# A nanobody interface with a Proteiniborus Spo0A homolog

The target was the stage 0 sporulation protein A homolog from Proteiniborus, possibly a single domain of it. The site comprised a helical surface and its adjoining loops.

Target sequence: MNPRVLCVDDQYGIRVLLKEILKSDYEVMTVETGEEAIENVWKFAPHVVILDMKLSKMKGTDVLKSIKEINCSIGTIILTGYQDSDLINEIKKSNPEKIIFKPFDIEQIKNSVKELVENSIENTQVS

Starting nanobody (VHH): QVQLQESGGGLVQAGGSLRLSCAASGNISSINPMGWYRQAPGKERELVAGIATSGYTYYADSVKGRFTISRDNAKNTVYLQMNSLKPEDTAVYYCAVIFYRDPRTREVSDYWGQGTQVTVSS

Predicted complex (target, then binder):
Amino acid sequence: MNPRVLCVDDQYGIRVLLKEILKSDYEVMTVETGEEAIENVWKFAPHVVILDMKLSKMKGTDVLKSIKEINCSIGTIILTGYQDSDLINEIKKSNPEKIIFKPFDIEQIKNSVKELVENSIENTQVS
Amino acid sequence: QVQLQESGGGLVQAGGSLRLSCAASGNISSINPMGWYRQAPGKERELVAGIATSGYTYYADSVKGRFTISRDNAKNTVYLQMNSLKPEDTAVYYCAVIFYRDPRTREVSDYWGQGTQVTVSS
Repeated sequence: MNPRVLCVDDQYGIRVLLKEILKSDYEVMTVETGEEAIENVWKFAPHVVILDMKLSKMKGTDVLKSIKEINCSIGTIILTGYQDSDLINEIKKSNPEKIIFKPFDIEQIKNSVKELVENSIENTQVS
Repeated sequence: QVQLQESGGGLVQAGGSLRLSCAASGNISSINPMGWYRQAPGKERELVAGIATSGYTYYADSVKGRFTISRDNAKNTVYLQMNSLKPEDTAVYYCAVIFYRDPRTREVSDYWGQGTQVTVSS
């Protein structure tokens, strides 16, 4: 079974890059909006979501919260260009597995996805 | 090991209602969402409704306002209430647990029921 990765970024070049570097090992879907991301958490059922924080219309933090509320077993990797402490603190409230700052290293992305797929997030949430 | 058994399908007139049930057996956990899918002749299987352990629900646009998914954890059962049925709803309906992570092996699997036929006559 090929693990499924959902990539959420409104920039076409980033979506193409992420798909290209991951498609040999994973089933990859790319979407450009938070609404599409939430719909495809249901329809595509990803094991890992790579989520850009800068999205039109929806806050990236609200998308992250929704993903975790739908299925807390999904591994989440946050991409952000900002290191603003208020944003980072809000992101951390939803317990993403990784936060990666742009510009990112291709190997960092590949290793993070592999880690989340293989080493499974501990699943203890009830509250 | 998870086994799913659907029931409640049948033949119904357009405008009528049916309630589907999906009983789960084995070591099913409520940590993963459960869903109802359907497959009409000549079409691909599609997600109709889903329910997360958090209470989040999903409905396909074609069924919003007419179908309601619910879950009874005590009975280990998921329901799909289907109202205002249309001939277009005719399909085999499957329940599924997608992205089930086995607590012992940590391997991820999808589990499907055998399906129940729903036929809506005009």

Nothing was measured experimentally, and all structures and effects on binding were model predictions. Numbering is sequential along each chain and follows no antibody scheme.

Initially, binder Pro33, Leu47, Ala52 and Tyr58 surrounded target Trp42. Binder Ser54 hydrogen-bonded to the backbone of target Glu69, and binder Tyr56 to target Ser66 and Glu69. In the binder's CDR3, Phe99 lay against target Pro46, His47, Ser73 and Ile74.

## CDR1 and CDR2 around target Trp42

Combining I51V, A52W and Y58G in CDR2 greatly reduced predicted binding relative to the starting design. No reliable pose emerged. Binder Ala52 had sat against target Trp42 and Ile70, where tryptophan may have been too large, while Y58G removed a ring from target Trp42 and Lys43. The individual effects could not be separated.

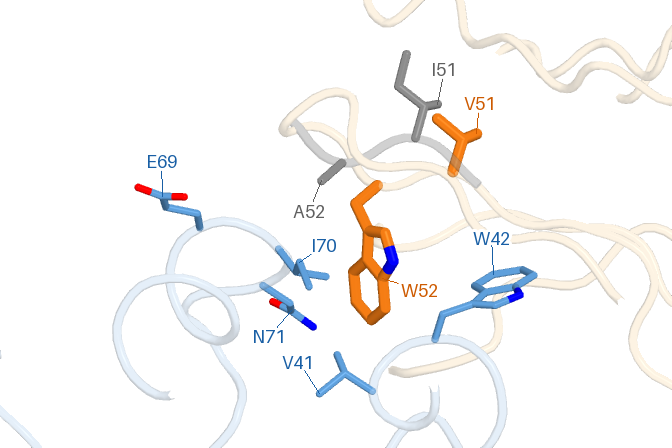
A52W and I51V near target Trp42 and Ile70, with old side chains gray, new ones orange and target residues blue. In every panel, a dashed line is a polar contact in that particular model; the description keeps to bonds found in a majority of the models.

With I31Y, P33S and V108I, predicted binding was also sharply reduced. Binder position 31 remained out of steady contact, and Ile108 fitted more closely against target His47. Serine at 33, however, only grazed target Trp42 and Ile70, and in the shifted pose binder Tyr56 lost its hydrogen bonds. A small polar group was probably a poor substitute for proline's hydrocarbon ring beside tryptophan.

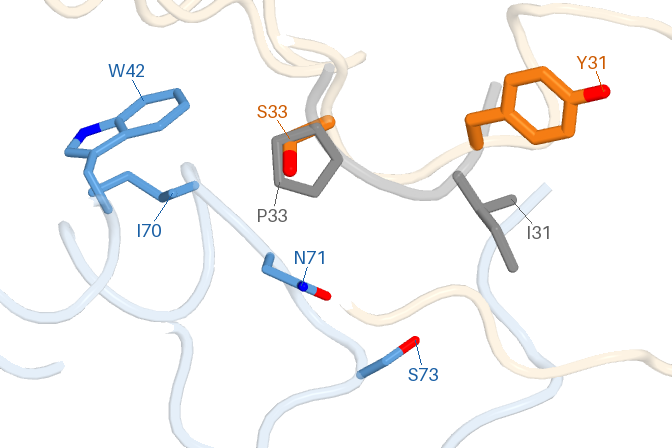
P33S and I31Y with target Trp42, Ile70 and Asn71.

The variant carrying N32S, S54N and Y58F showed much reduced predicted binding. These changes altered a residue near target Asn71, enlarged the partner of target Glu69 and removed a hydroxyl from the ring beside target Trp42. Without a dependable pose, the cause remained unresolved.

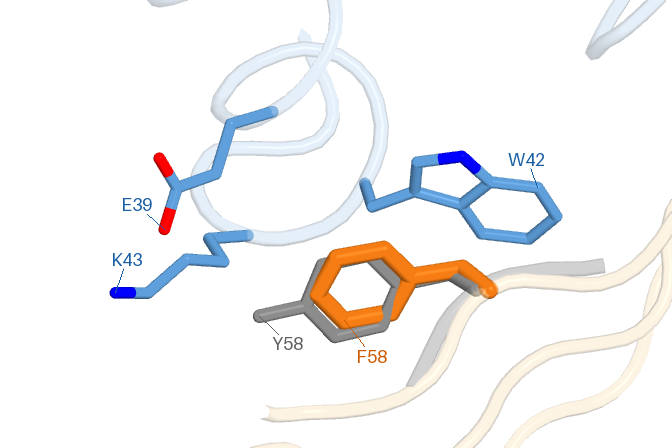
Y58F laid onto the earlier pose, near target Glu39, Trp42 and Lys43.

P103G alone, in CDR3, left predicted binding essentially unchanged. The proline had made no stable contact, whereas glycine brushed target Ile121, Thr124 and Gln125. As the pose moved, binder Tyr56 and Ile98 reached target Trp42, perhaps offsetting the loss of that tyrosine's hydrogen bonds. The starting design remained the running best.

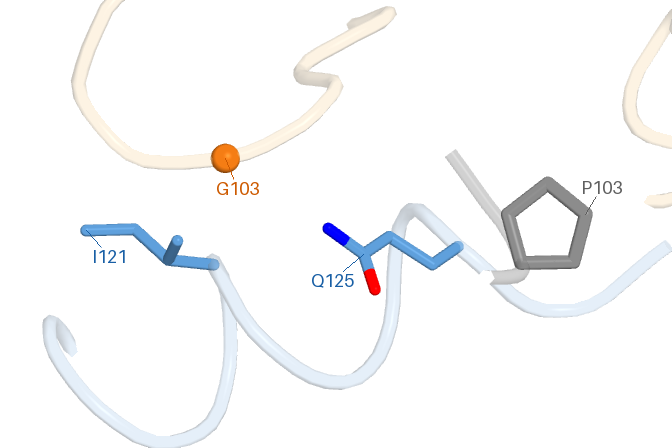
P103G near target Ile121 and Gln125, with the old binder laid onto the new pose.

The single CDR2 change G50R reduced predicted binding severely. Binder Gly50 had just reached target Trp42, and the variant could not be placed reliably. There was probably no room for a long, charged side chain beside that ring.

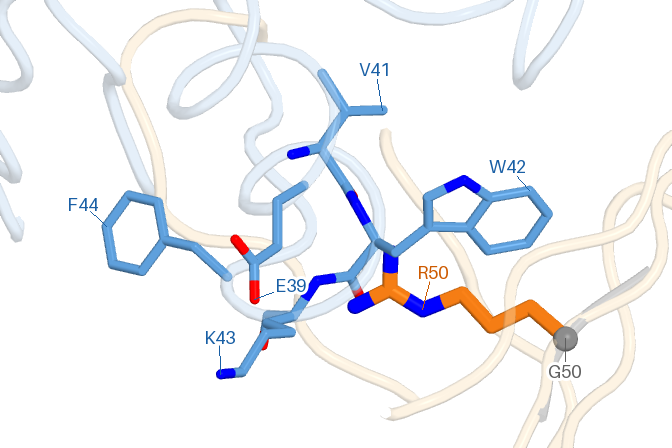
G50R laid onto the earlier pose, near target Glu39, Trp42 and Lys43.

Predicted binding was greatly reduced by I51V, S54Y and R101K together. Binder position 51 remained peripheral, but Tyr54 lost serine's hydrogen bond to the target Glu69 backbone. Binder Lys101 still touched target Ser120, without the hydrogen bond that arginine had made. Both polar losses may have contributed.

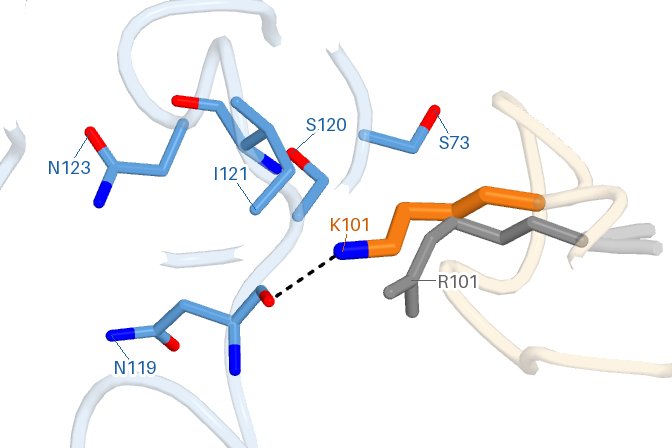
R101K with target Asn119, Ser120 and Ile121.

## CDR3, CDR1 and the target loops

T105G, in CDR3, improved predicted binding and became the running best. Threonine had made no lasting contact, and glycine only skimmed target Met1. The pose shifted, bringing binder Ile98 and Phe99 onto target Trp42, although binder Tyr56 lost its bond to target Ser66. The benefit was therefore probably indirect, with a more flexible backbone letting the loop's hydrophobic residues settle.

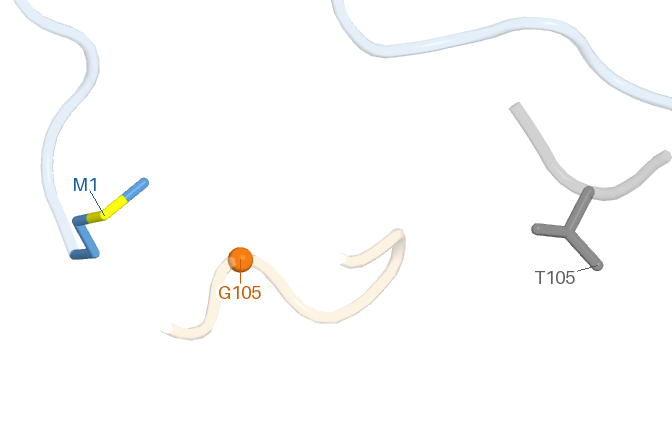
T105G near target Met1, with the old binder laid onto the new pose.

Adding P33M, D102R and R106L improved predicted binding further, and all three were carried forward. Binder Met33 kept proline's contacts with target Trp42 and Asn71 and extended to Val41, while binder Asn32 gained hydrogen bonds to target Asn71 and Ser73. The two altered CDR3 residues made little or no contact. Methionine's longer nonpolar chain was a plausible contributor, but it was not tested alone.

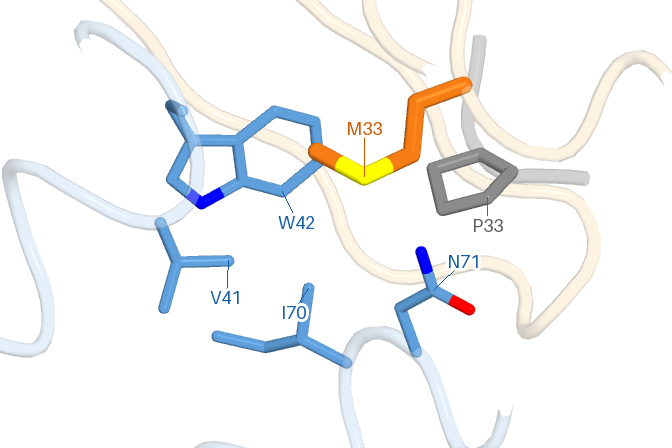
P33M with target Val41, Trp42, Ile70 and Asn71.

On this background, N32R, S54I and R104Y strongly reduced predicted binding. Binder Arg32 and Ile54 stayed in contact but lost hydrogen bonds, respectively to target Asn71 and Ser73 and to the backbone of target Glu69 and Ile70. Binder Tyr104 found no partner. A new salt bridge from binder Asp110 to target Arg4 did not compensate, suggesting that short polar residues suited this edge better.

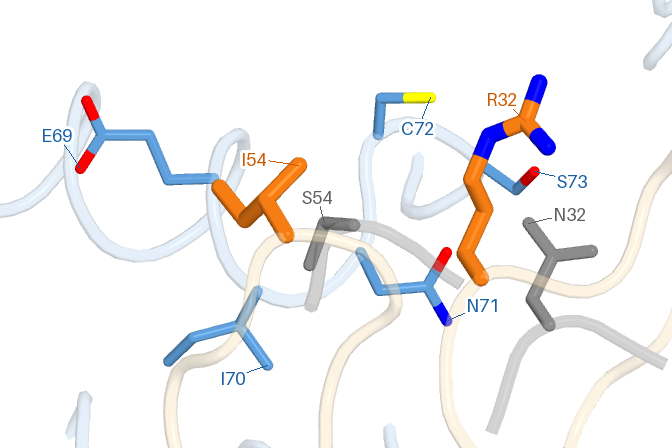
N32R and S54I with target Glu69, Ile70, Asn71 and Ser73.

When P103G was applied alone to the same running best, predicted binding was greatly reduced. Binder Pro103 had only lightly touched target Ile121 and Thr124, too little to explain why no reliable pose remained. With glycine already at binder position 105, another may have loosened this version of CDR3 excessively.

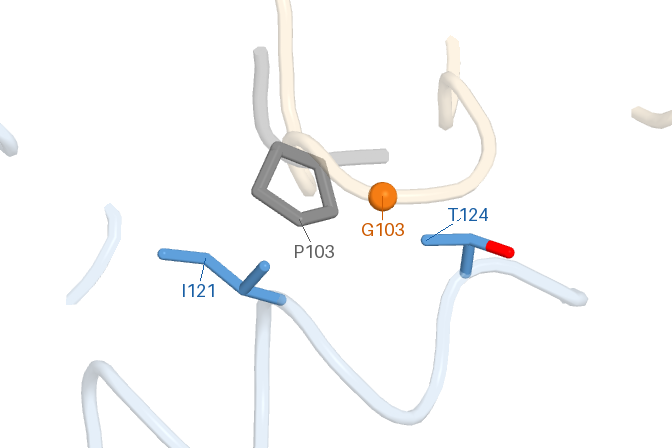
P103G with target Ile121 and Thr124.

Y56G, F99L and P103M together reduced predicted binding by a wide margin. Glycine gave up tyrosine's hold on target Glu69 and Ile70, and leucine kept none of phenylalanine's contacts with target His47, Asn71, Ser73 and Ile74. Binder Met103 formed a backbone hydrogen bond with target Ile121, which apparently could not offset the loss of the aromatic rings.

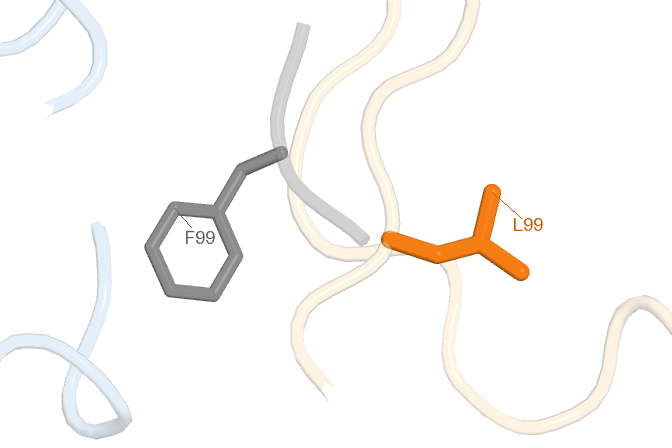
F99L with the old binder laid onto the new pose and no target residue close enough to draw.

The combination of I28L, P103G and D110T improved predicted binding, giving a new running best. Of the changed residues, only Thr110 reached the target, lightly touching its Ala45. The pose shifted, however: binder Met33 met target Ile70, the binder Met34 backbone hydrogen-bonded to target Trp42, and framework Tyr37 bonded to that tryptophan's backbone. Binder Asn32 lost its hydrogen bonds. P103G had thus been neutral, harmful and part of an improvement, so its effect appeared to depend on the surrounding sequence.

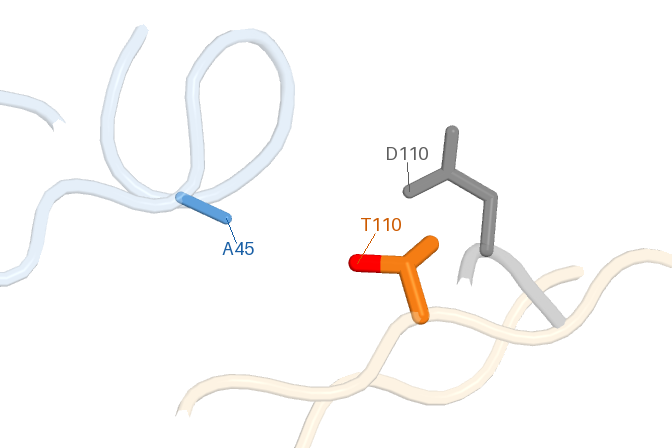
D110T near target Ala45, with the old binder laid onto the new pose.

## Binder positions 56 and 100

Introducing Y56L, Y100H and G105E left predicted binding far reduced. Binder Tyr56 had spanned target Ile38, Trp42, Ser66, Glu69 and Ile70, whereas leucine reached only Glu69 and Ile70. Binder Tyr100 had hydrogen-bonded to the target Pro46 backbone and rested against target Asn71, Ser73 and Ile74, a surface that the shorter histidine merely grazed. Binder Glu105 had no stable partner. The lost reach of both tyrosines offered a likely explanation.

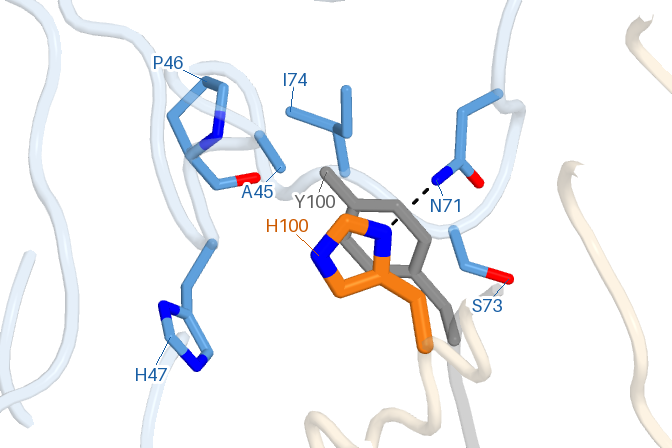
Y100H with target Pro46, Asn71, Ser73 and Ile74.

A variant with I31Q, Y56L and T110I had reduced predicted binding. Binder Leu56 again covered less of the target, and Ile110 remained marginal. Binder Gln31 gained hydrogen bonds to target Asn71 and the backbone of Cys72. These bonds, or the retention of binder Tyr100, may explain why the loss was smaller than in the preceding variant.

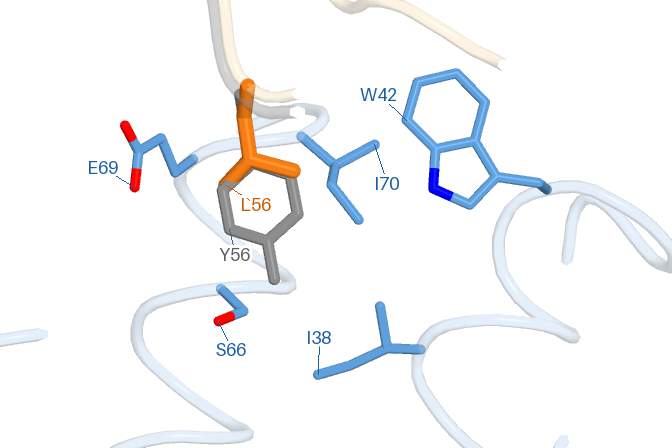
Y56L with target Ile38, Trp42, Ser66, Glu69 and Ile70.

Y56F, Y100F and L106F reduced predicted binding drastically, and no trustworthy pose was found. The tyrosines lost the hydroxyls that had presumably bonded to target Ser66 and the Pro46 backbone, suggesting that rings alone were insufficient. However, binder Leu106 had lain against target His47 and shared a backbone hydrogen bond with target Val117, so added bulk there could also have been responsible.

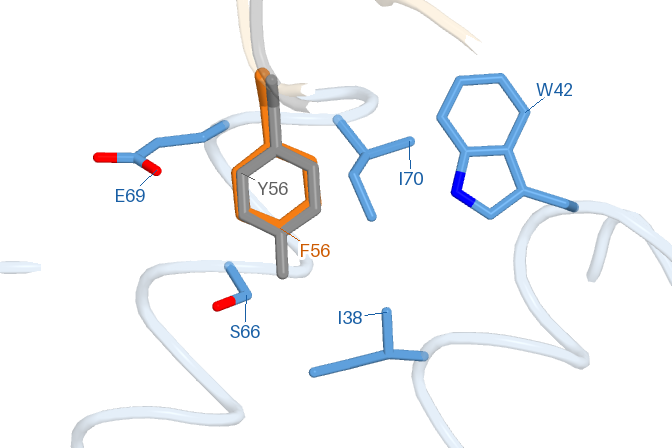
Y56F with target Trp42, Ser66 and Glu69.

For N32H, G50M and Y100D, predicted binding was greatly reduced, and the binder could not be positioned with confidence. Binder Asn32 had made only faint contact with target Asn71. Methionine at 50 may have crowded target Trp42, as proposed for arginine, while a short, negative aspartate could neither replace the binder's Tyr100 ring nor donate its hydrogen bond to the target Pro46 backbone.

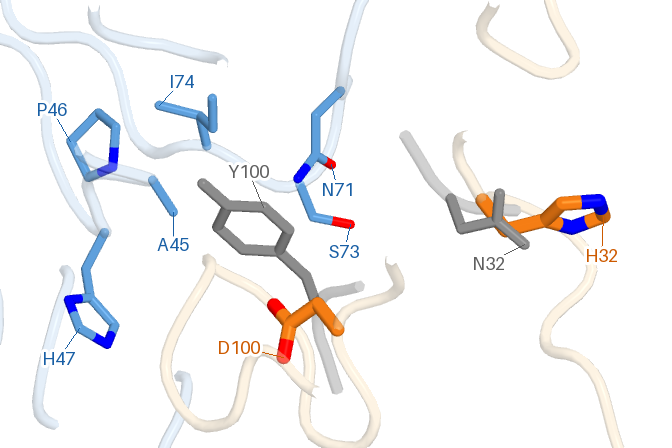
Y100D and N32H with target Pro46, Asn71, Ser73 and Ile74.

## The whole interface

The best design overall carried I28L, P33M, D102R, P103G, T105G, R106L and D110T. Its predicted binding was greatly improved over the start, and its interface was modelled with confidence.

Final nanobody: QVQLQESGGGLVQAGGSLRLSCAASGNLSSINMMGWYRQAPGKERELVAGIATSGYTYYADSVKGRFTISRDNAKNTVYLQMNSLKPEDTAVYYCAVIFYRRGRGLEVSTYWGQGTQVTVSS

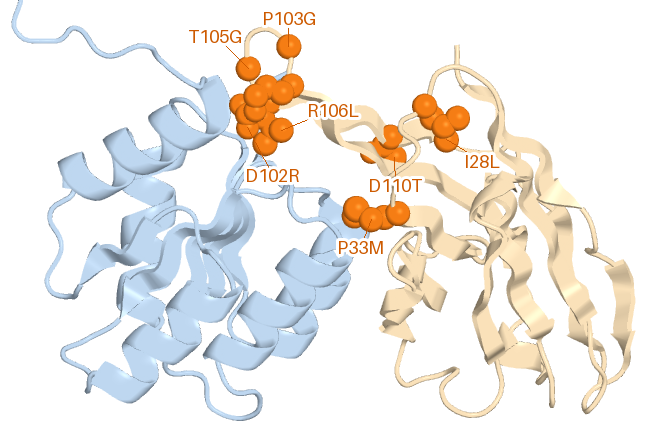
The final complex, with the target pale blue, the binder pale orange and side chains that differ from the start as orange spheres.

The predictions favored enclosing target Trp42 with nonpolar and aromatic side chains, here binder Met33, Leu47, Tyr56, Tyr58 and Ile98, supported by hydrogen bonds from binder Tyr37 and the Met34 backbone. They favored tyrosine at binder positions 56 and 100, each combining a broad ring with a hydrogen bond, and aliphatic residues at 106 and 108 against target His47. Glycine at binder position 105 appeared to help through loop shape, whereas glycine at 103 depended on context.

The predictions argued against bulk at binder position 50. Less certainly, because the changes came in groups, they also argued against enlarging binder Ala52 or Ser54, placing serine at 33, or removing the rings or hydroxyls at 56, 58 and 100.